Mutating a nanobody against a cytochrome c7-like domain

The target is a cytochrome c7-like domain-containing protein from an Acidobacteriota bacterium.

Target sequence: MLRQQHNLGYGLALAATSVLLWGLLKGRGPNYDPAAQSGPQEPGATSGVFTPAHPSLADAWRDFFNRRPAPEQPIAYTHKVHLVKVGMHCTDCHVGADTGPDARIPGVKVCMTCHQVIATDKPEIKKLAAYLQRGEEIPWQRVYGFTALAHLKFNHAPHIRASVDCKVCHGDMTQVTVAARSVDITMGFCIDCHKAKNASIDCTVCHF

Starting nanobody, numbered sequentially along the chain: EVQLVESGGGLVQAGGSLRLSCVASGITSPGSPMAWYRQPPGNERDWVATILRRGTLYADSVKGRFTVSRDNAKNTLYLQMNSLEPEDTATYYCWDLRYDIWGQGTLVTVSS

Structure prediction before any mutation:
């Protein structure tokens, strides 16, 4: 096992292989919101050696390589099973993507239409049934979104009309169990695709 | 808007057969999940059958007697009901999962 030393005069940050193996073995959590970073917050326990936004070298490495862990979801929904084995399409559940700006997250009643008789003994399905019985919706953790400061006016419908496949922006969900952000939808991402498709790159088409 | 209209209900003797139809109109998604429900007189609405893109599901009370099918080109859902029993007497409703909408129902009466 390789060890990361905090005696920083030795250039330990240059030993990327050792840092990589160490970080993989420790399995540190999500790092994209530094204010929400929940790692060891004890006085004197933190290591902010690389940046003020990353309390550990593992967190800095994950952000540098764009490797975000999947969010903890209330229900461990498996896109792969529903898309591949069941053969559902994205808009069977994410209603509104083909007609407007938003793809909605399905309500618990949608899930229970089938799960009233399928896999009823599974712990995740019992959790679904409990939400329905309480009259509550599932408190999903958002995987994709834009900060209000981006002043972005995104609309799914024109992209669907242009036959843009969902996986271009969301990744190949047929390989995914619990959803995670696998594609960085940056300004450059939008512009590169719009240039390739001869679509507008005028600032006010996307921003307000 | 999406609308569902059921038809094919009526009076039938025990042991007989009926075929219900549900025609969907408006903007639809061919092959999206749909279901049949029924409401017996004085009772709550019960699930009967669901059709998915790659399979069908049936309530235990109708397995082997009822068959759900569809014709996506006609936007029509079917329920073939065989070996009907007086307990099958109900108003039958078709339901669309995507839009969470119901038809107005068609009454089936099975006499003994």
């Amino acid at each position: 096992m390789l060890r990361q030393q905090h005696n920083l005069g030795y250039g330990l940050a240059l030993a990327a292989t050792s840092v990589l193996l160490w970080g993989l073995l420790k399995g540190r959590g999500p790092n994209y919101d530094p204010a929400a970073q929940s790692g060891p917050q004890e006085p004197g326990a933190t290591s902010g050696v690389f940046t003020p936004a990353h309390p550990s070298l593992a967190d800095a490495w994950r952000d540098f390589f764009n490797r975000r862990p999947a969010p903890e979801q209330p229900i461990a929904y498996t896109h792969k099973v529903h898309l591949v084995k069941v053969g559902m399409h994205c808009t069977d559940c994410h209603v509104g993507a083909d007609t407007g700006p938003d793809a909605r997250i399905p309500g618990v009643k949608v899930c229970m239409t089938c799960h009233q008789v399928i896999a009823t003994d599974k712990p995740e399905i019992k959790k679904l049934a409990a939400y329905l019985q309480r009259g509550e919706e599932i408190p999903w953790q958002r995987v994709y979104g834009f900060t209000a400061l981006a002043h972005l006016k995104f609309n799914h419908a024109p992209h669907i009309r242009a036959s843009v496949d969902c996986k271009v922006c969301h990744g190949d969900m047929t390989q995914v169990t619990v959803a995670a952000r696998s594609v960085d939808i940056t300004m450059g991402f939008c512009i590169d695709c719009h240039k390739a498709k001869n679509a507008s790159i005028d600032c006010t088409v996307c921003h307000f | 808007e999406v609308q569902l209209v059921e038809s094919g209900g009526g009076l039938v003797q025990a042991g007989g057969s009926l075929r219900l139809s549900c025609v969907a109109s408006g903007i639809t998604s061919p092959g999206s999940p749909m279901a049949w429900y029924r409401q017996p007189p004085g009772n709550e609405r019960d699930w009967v059958a669901t059709i998915l893109r790659r399979g069908t599901l049936y309530a235990d009370s109708v397995k082997g007697r009822f068959t759900v099918s569809r014709d996506n080109a006609k936007n029509t859902l079917y329920l073939q009901m065989n070996s009907l029993e007086p307990e099958d007497t109900a108003t039958y409703y078709c339901w669309d999962l995507r839009y969470d909408i119901w038809g107005q129902g068609t009454l089936v009466t099975v006499s003994s």

All structures and outcomes here were computed rather than measured, with changes in binding reflecting how a prediction model rated each variant's interface.

The first design combined G55L in CDR2 with L97N in CDR3 and came out ahead in the prediction. L97 had packed against target V110. Asparagine kept that contact and added packing and a hydrogen bond with target T113, while L55 only grazed target V86 and I118. A small amide plausibly suits a spot beside a threonine, though neither mutation was tested alone. This became the baseline.

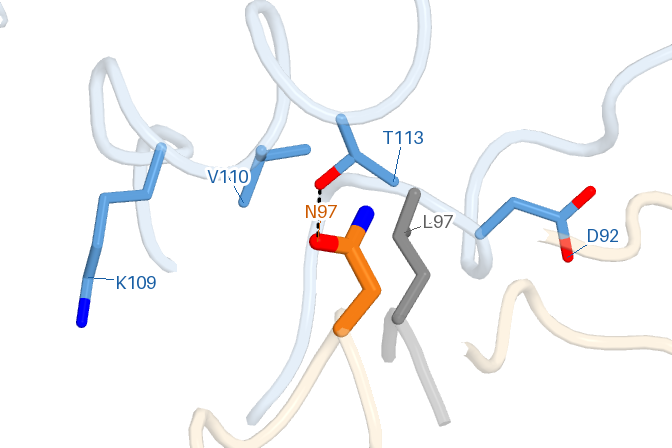
L97N beside target D92, K109, V110 and T113, with the old side chain gray, the new one orange and target residues blue. The close-ups each come from a single predicted structure, whose polar contacts are dashed; the text goes by what most predictions agree on, which may be fewer bonds.

P33R in CDR1 with L52E in CDR2 ranked far worse. P33 had rested on target D92 and L52 on target C114, but the variant could not be placed on the target with confidence. Burying a charge where leucine had been may have been costly, although the arginine could be equally responsible.

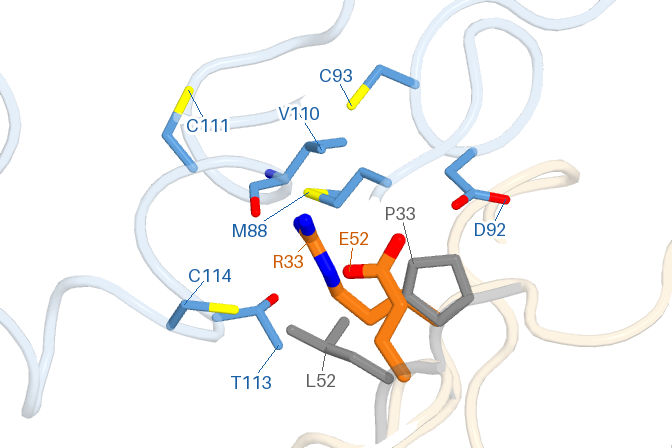
P33R and L52E laid onto the earlier pose, near target M88, D92, V110 and C114.

S32A in CDR1 with L52W came out behind. Binder position 32 brushed target D92 both before and after. The tryptophan lay against target V86, G87 and M88 instead of C114, and although some contacts formed elsewhere, target D92 lost its packing with binder P33 and its salt bridge with binder R53. The large ring may have disturbed how the neighboring loops sat.

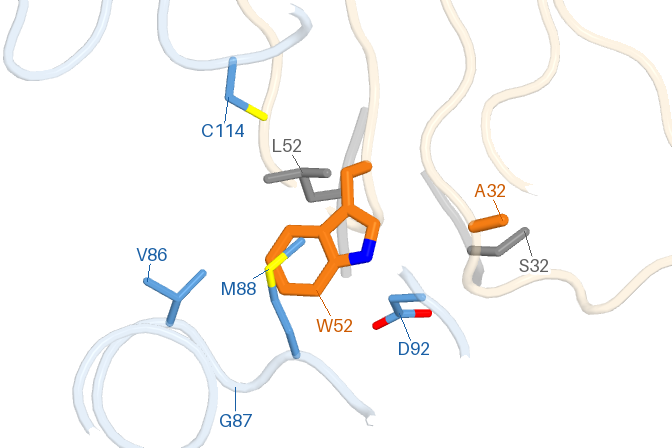
L52W and S32A with target V86, G87, M88, D92 and C114.

The prediction put R54K in CDR2 with N97R behind the baseline. K54 kept the arginine's packing on target V86 and G87 and hydrogen-bonded to the backbone of V84. R97 still touched target V110 and T113, but traded the hydrogen bond to T113 for one to the backbone of D92. These modest changes do not clearly explain the drop.

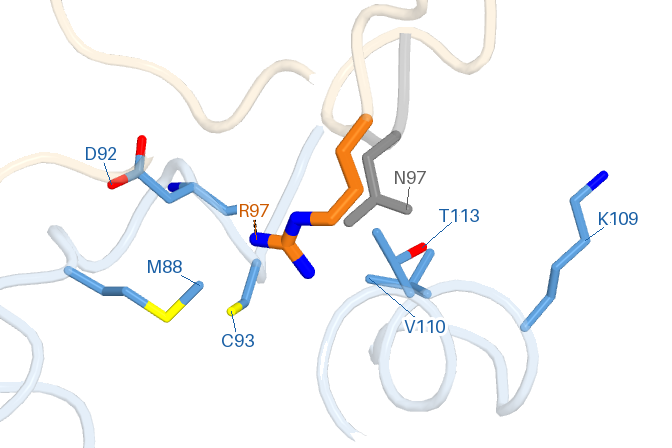
N97R among target D92, K109, V110 and T113.

P30S in CDR1 with D100E in CDR3 ranked better. Neither residue at binder position 30 made steady contact. D100 had formed a salt bridge with target K109, whereas the longer glutamate packed on V110. Binder T50 and W95 gained hydrogen bonds to target T113, the latter in place of packing, and binder Y99 settled against target V95. The benefit may have come from this wider adjustment. Both mutations joined the baseline.

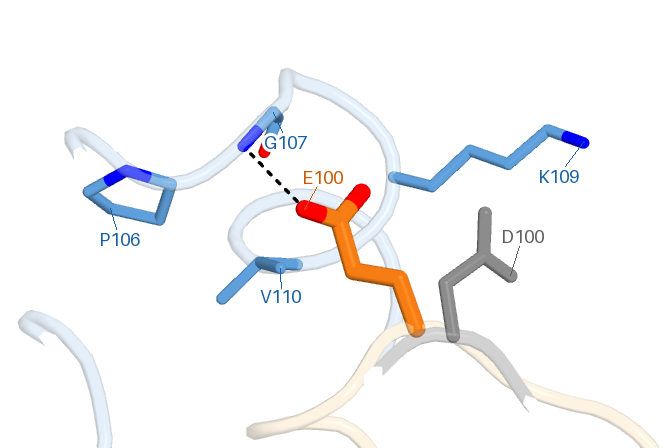
D100E next to target P106, G107, K109 and V110.

G31S in CDR1 with R98G in CDR3 came out behind in the prediction. Serine turned a faint contact with target D92 into a hydrogen bond. However, R98 had packed on target T91 and V95 and hydrogen-bonded to the T91 backbone, and glycine merely skimmed D92 and V95. Losing the long side chain probably outweighed the new bond.

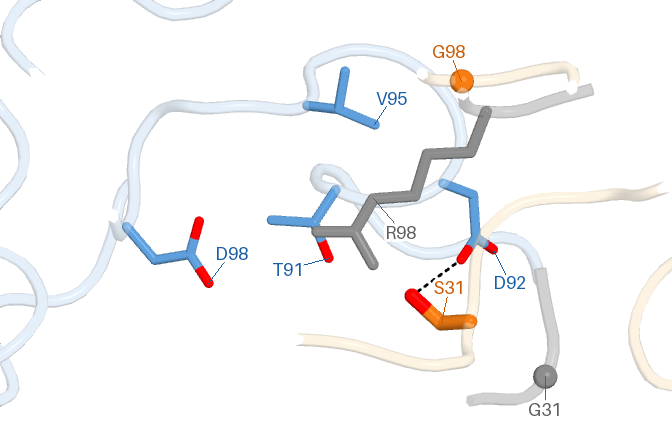
R98G and G31S with target T91, D92, V95 and D98.

With L57A in CDR2 and N97F, the design ranked far worse. L57 had covered target C114, V117 and I118, while alanine reached only I118. Phenylalanine packed on target T113 but could not make the asparagine's hydrogen bonds to T113 and the V110 backbone. The pose shifted, and framework residue W47 came off target Q116. Either the lost hydrophobic cover or the lost polar bonds could account for this.

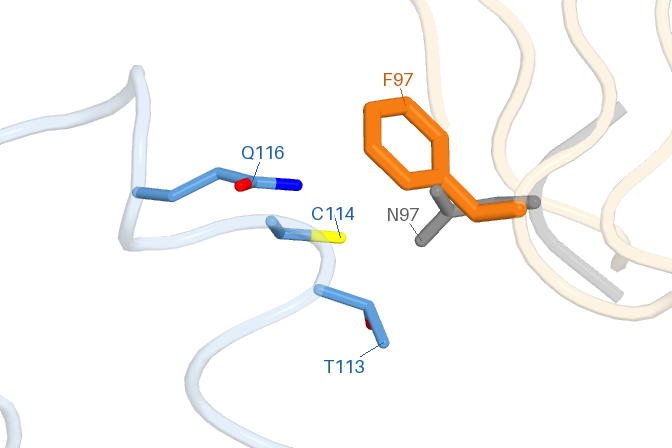
N97F near target T113, C114 and Q116, with the old binder laid onto the new pose.

Changing the adjacent CDR2 arginines together, R53H and R54Q, left the design far behind. R53 had packed on and hydrogen-bonded to target H89 while forming a salt bridge with D92. The shorter, mostly neutral histidine managed only a hydrogen bond to the backbone of target G87. Q54 lost the arginine's hold on target V84, V86 and G87. This stretch seems to suit a long, positive side chain that can reach the aspartate.

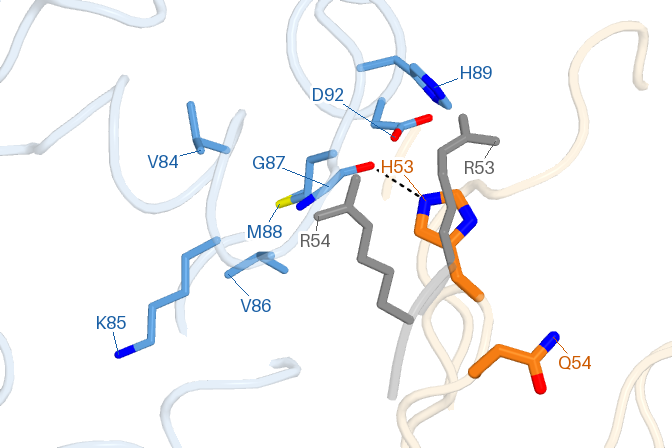
R53H and R54Q along target V84, V86, G87, H89 and D92.

The CDR3 pair R98Y and Y99Q also ranked far worse. Y98 packed on target V95 and V110 and bonded to the D92 backbone, but gave up the arginine's contacts with T91. Q99 no longer touched target V95 as the tyrosine had. The nanobody moved, and new contacts, including a salt bridge from binder E100 to target K109, apparently did not compensate.

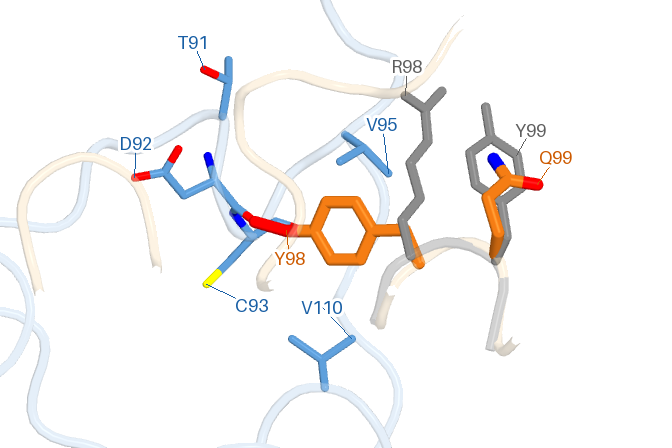
R98Y and Y99Q near target T91, D92, V95 and V110, with the old binder laid onto the new pose.

R54K with Y99F came out behind. Phenylalanine preserved the packing on target V95, but lysine only brushed target V84 through G87, without the arginine's backbone hydrogen bond. Binder T28 also lost a hydrogen bond to target D98. Both designs containing K54 fell behind, which hints that charge alone was not enough there in this pose, though each carried a second mutation.

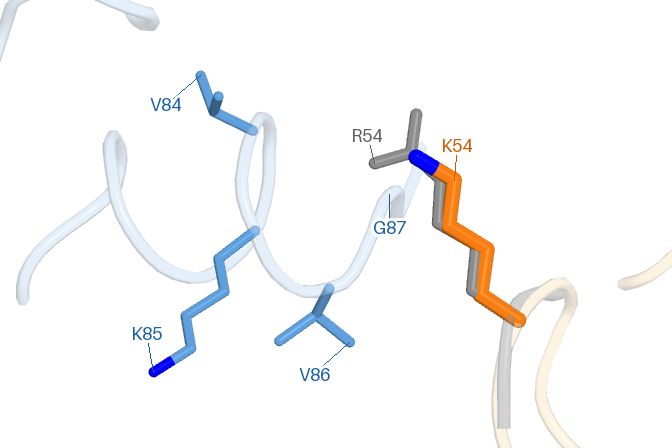
R54K beside target V84, K85, V86 and G87.

A35P in CDR1 with R54S ranked worse. Proline packed on target T113, which alanine had hardly reached, but serine lost the contacts with target V84, V86 and G87. Binder P33 and L52 also slipped off target D92 and C114, respectively. Serine was probably too short to stand in for arginine, and proline may have strained the backbone.

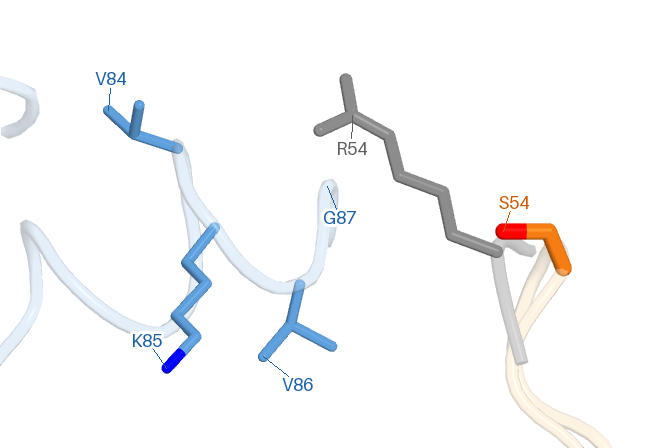
R54S beside target V84, K85, V86 and G87.

T50Q with R53W, both in CDR2, fell far behind in the prediction. T50 had fitted against target T113 and hydrogen-bonded to its backbone, while R53 had held H89 and D92. The variant had no reliable docked position. Tryptophan cannot form the salt bridge, and glutamine may be too long for the threonine's place.

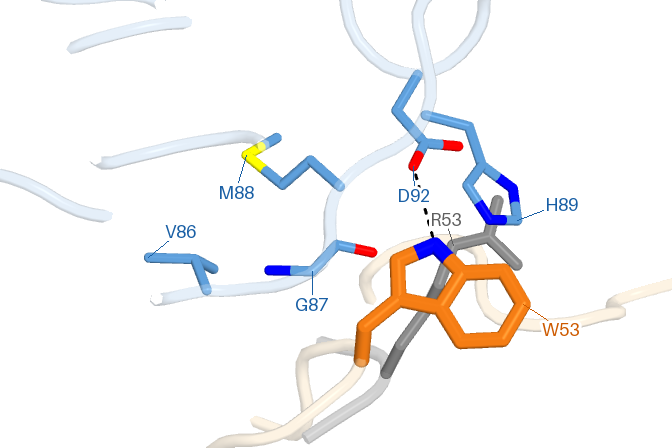
R53W with target G87, M88, H89 and D92.

T50Y with L52Y ranked far worse too. The original side chains had sat against target T113 and C114, and the model found no convincing arrangement with the tyrosines. Aromatic rings may simply be too bulky here, consistent with the earlier L52W design.

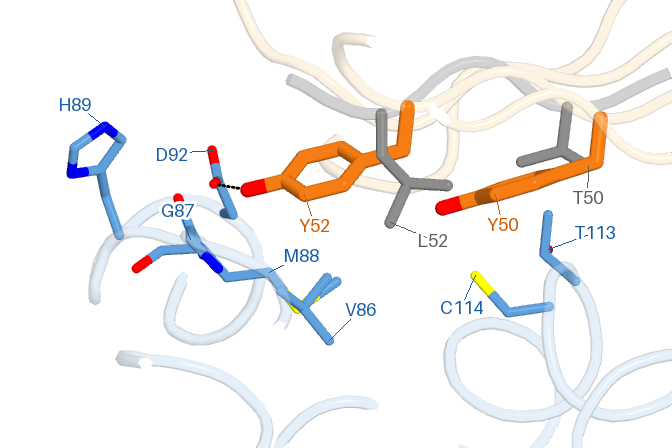
T50Y and L52Y with target M88, D92, T113 and C114.

P33L with Y58Q in CDR2 came out ahead. Proline's packing on target D92 gave way to light leucine contacts with D92, V110 and T113, and Q58 grazed target V117, where tyrosine had made no steady contact. The pose shifted: binder W47 gained packing and a backbone hydrogen bond at target T113, and binder W95 packed on V110. Binder L52 left target C114, and binder R53 lost its hydrogen bond to H89. Since the new side chains touched so little, the gain more likely came from reseating the nanobody. This became the baseline.

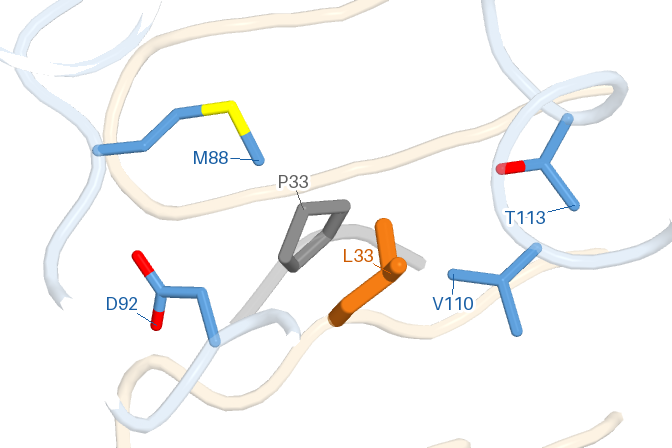
P33L near target M88, D92, V110 and T113.

R54A with Q58L ranked about level. In the new pose, neither arginine nor alanine at binder position 54 made steady contact, and leucine at 58 brushed target V117 just as glutamine had. Any value R54 had earlier therefore seems to have depended on the pose. The baseline stayed unchanged.

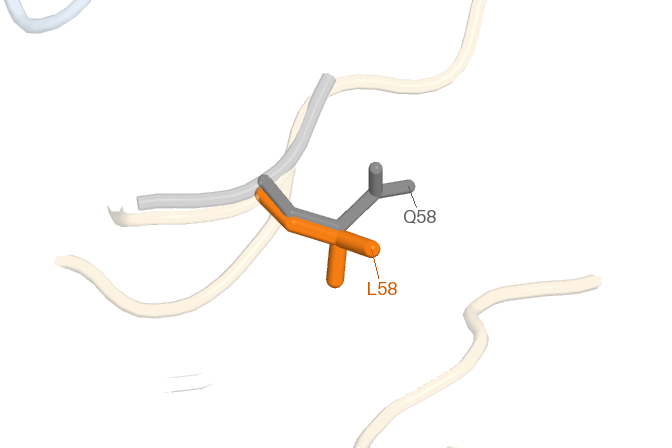
Q58L, with no target residue close enough to be drawn.

The best design overall carried P30S, P33L, G55L, Y58Q, L97N and D100E. It ranked far better than the start, with a confidently predicted interface.

Final sequence: EVQLVESGGGLVQAGGSLRLSCVASGITSSGSLMAWYRQPPGNERDWVATILRRLTLQADSVKGRFTVSRDNAKNTLYLQMNSLEPEDTATYYCWDNRYEIWGQGTLVTVSS

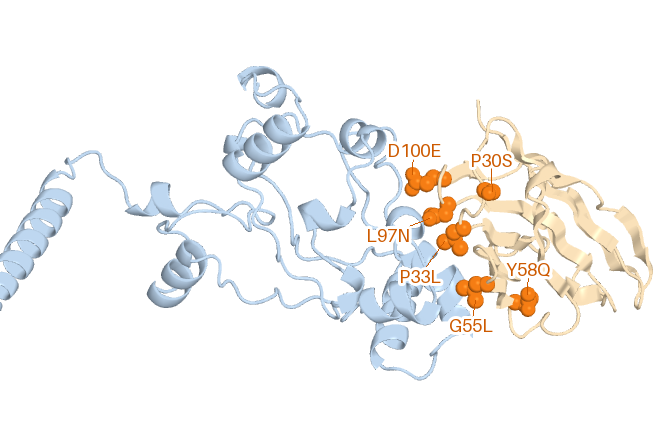
The final complex, with the target pale blue, the binder pale orange and side chains that differ from the start as orange spheres.

The predictions favor a binder that covers the target's helical patch from V110 to V117, plus neighboring I118, with hydrophobic side chains and well-placed hydrogen bonds. Binder W47, L57 and W95 supplied most of that cover, W47 and the compact T50 bonded to the backbone of target T113, and binder L52 packed on target M88. At binder position 97, they favor a small polar residue, with asparagine ending up against target V110 and bonded to the D92 backbone.

Around that patch they favor complementary charges: binder R53 with target D92, binder R98 with target D98, and binder E100 with target R104. Binder positions 54 and 58 looked tolerant in the final pose. With the caveat that mutations always came in pairs, the predictions argue against bulk at binder positions 50, 52 and 97, charge at 52, shortening L57, and replacing R53 or R98.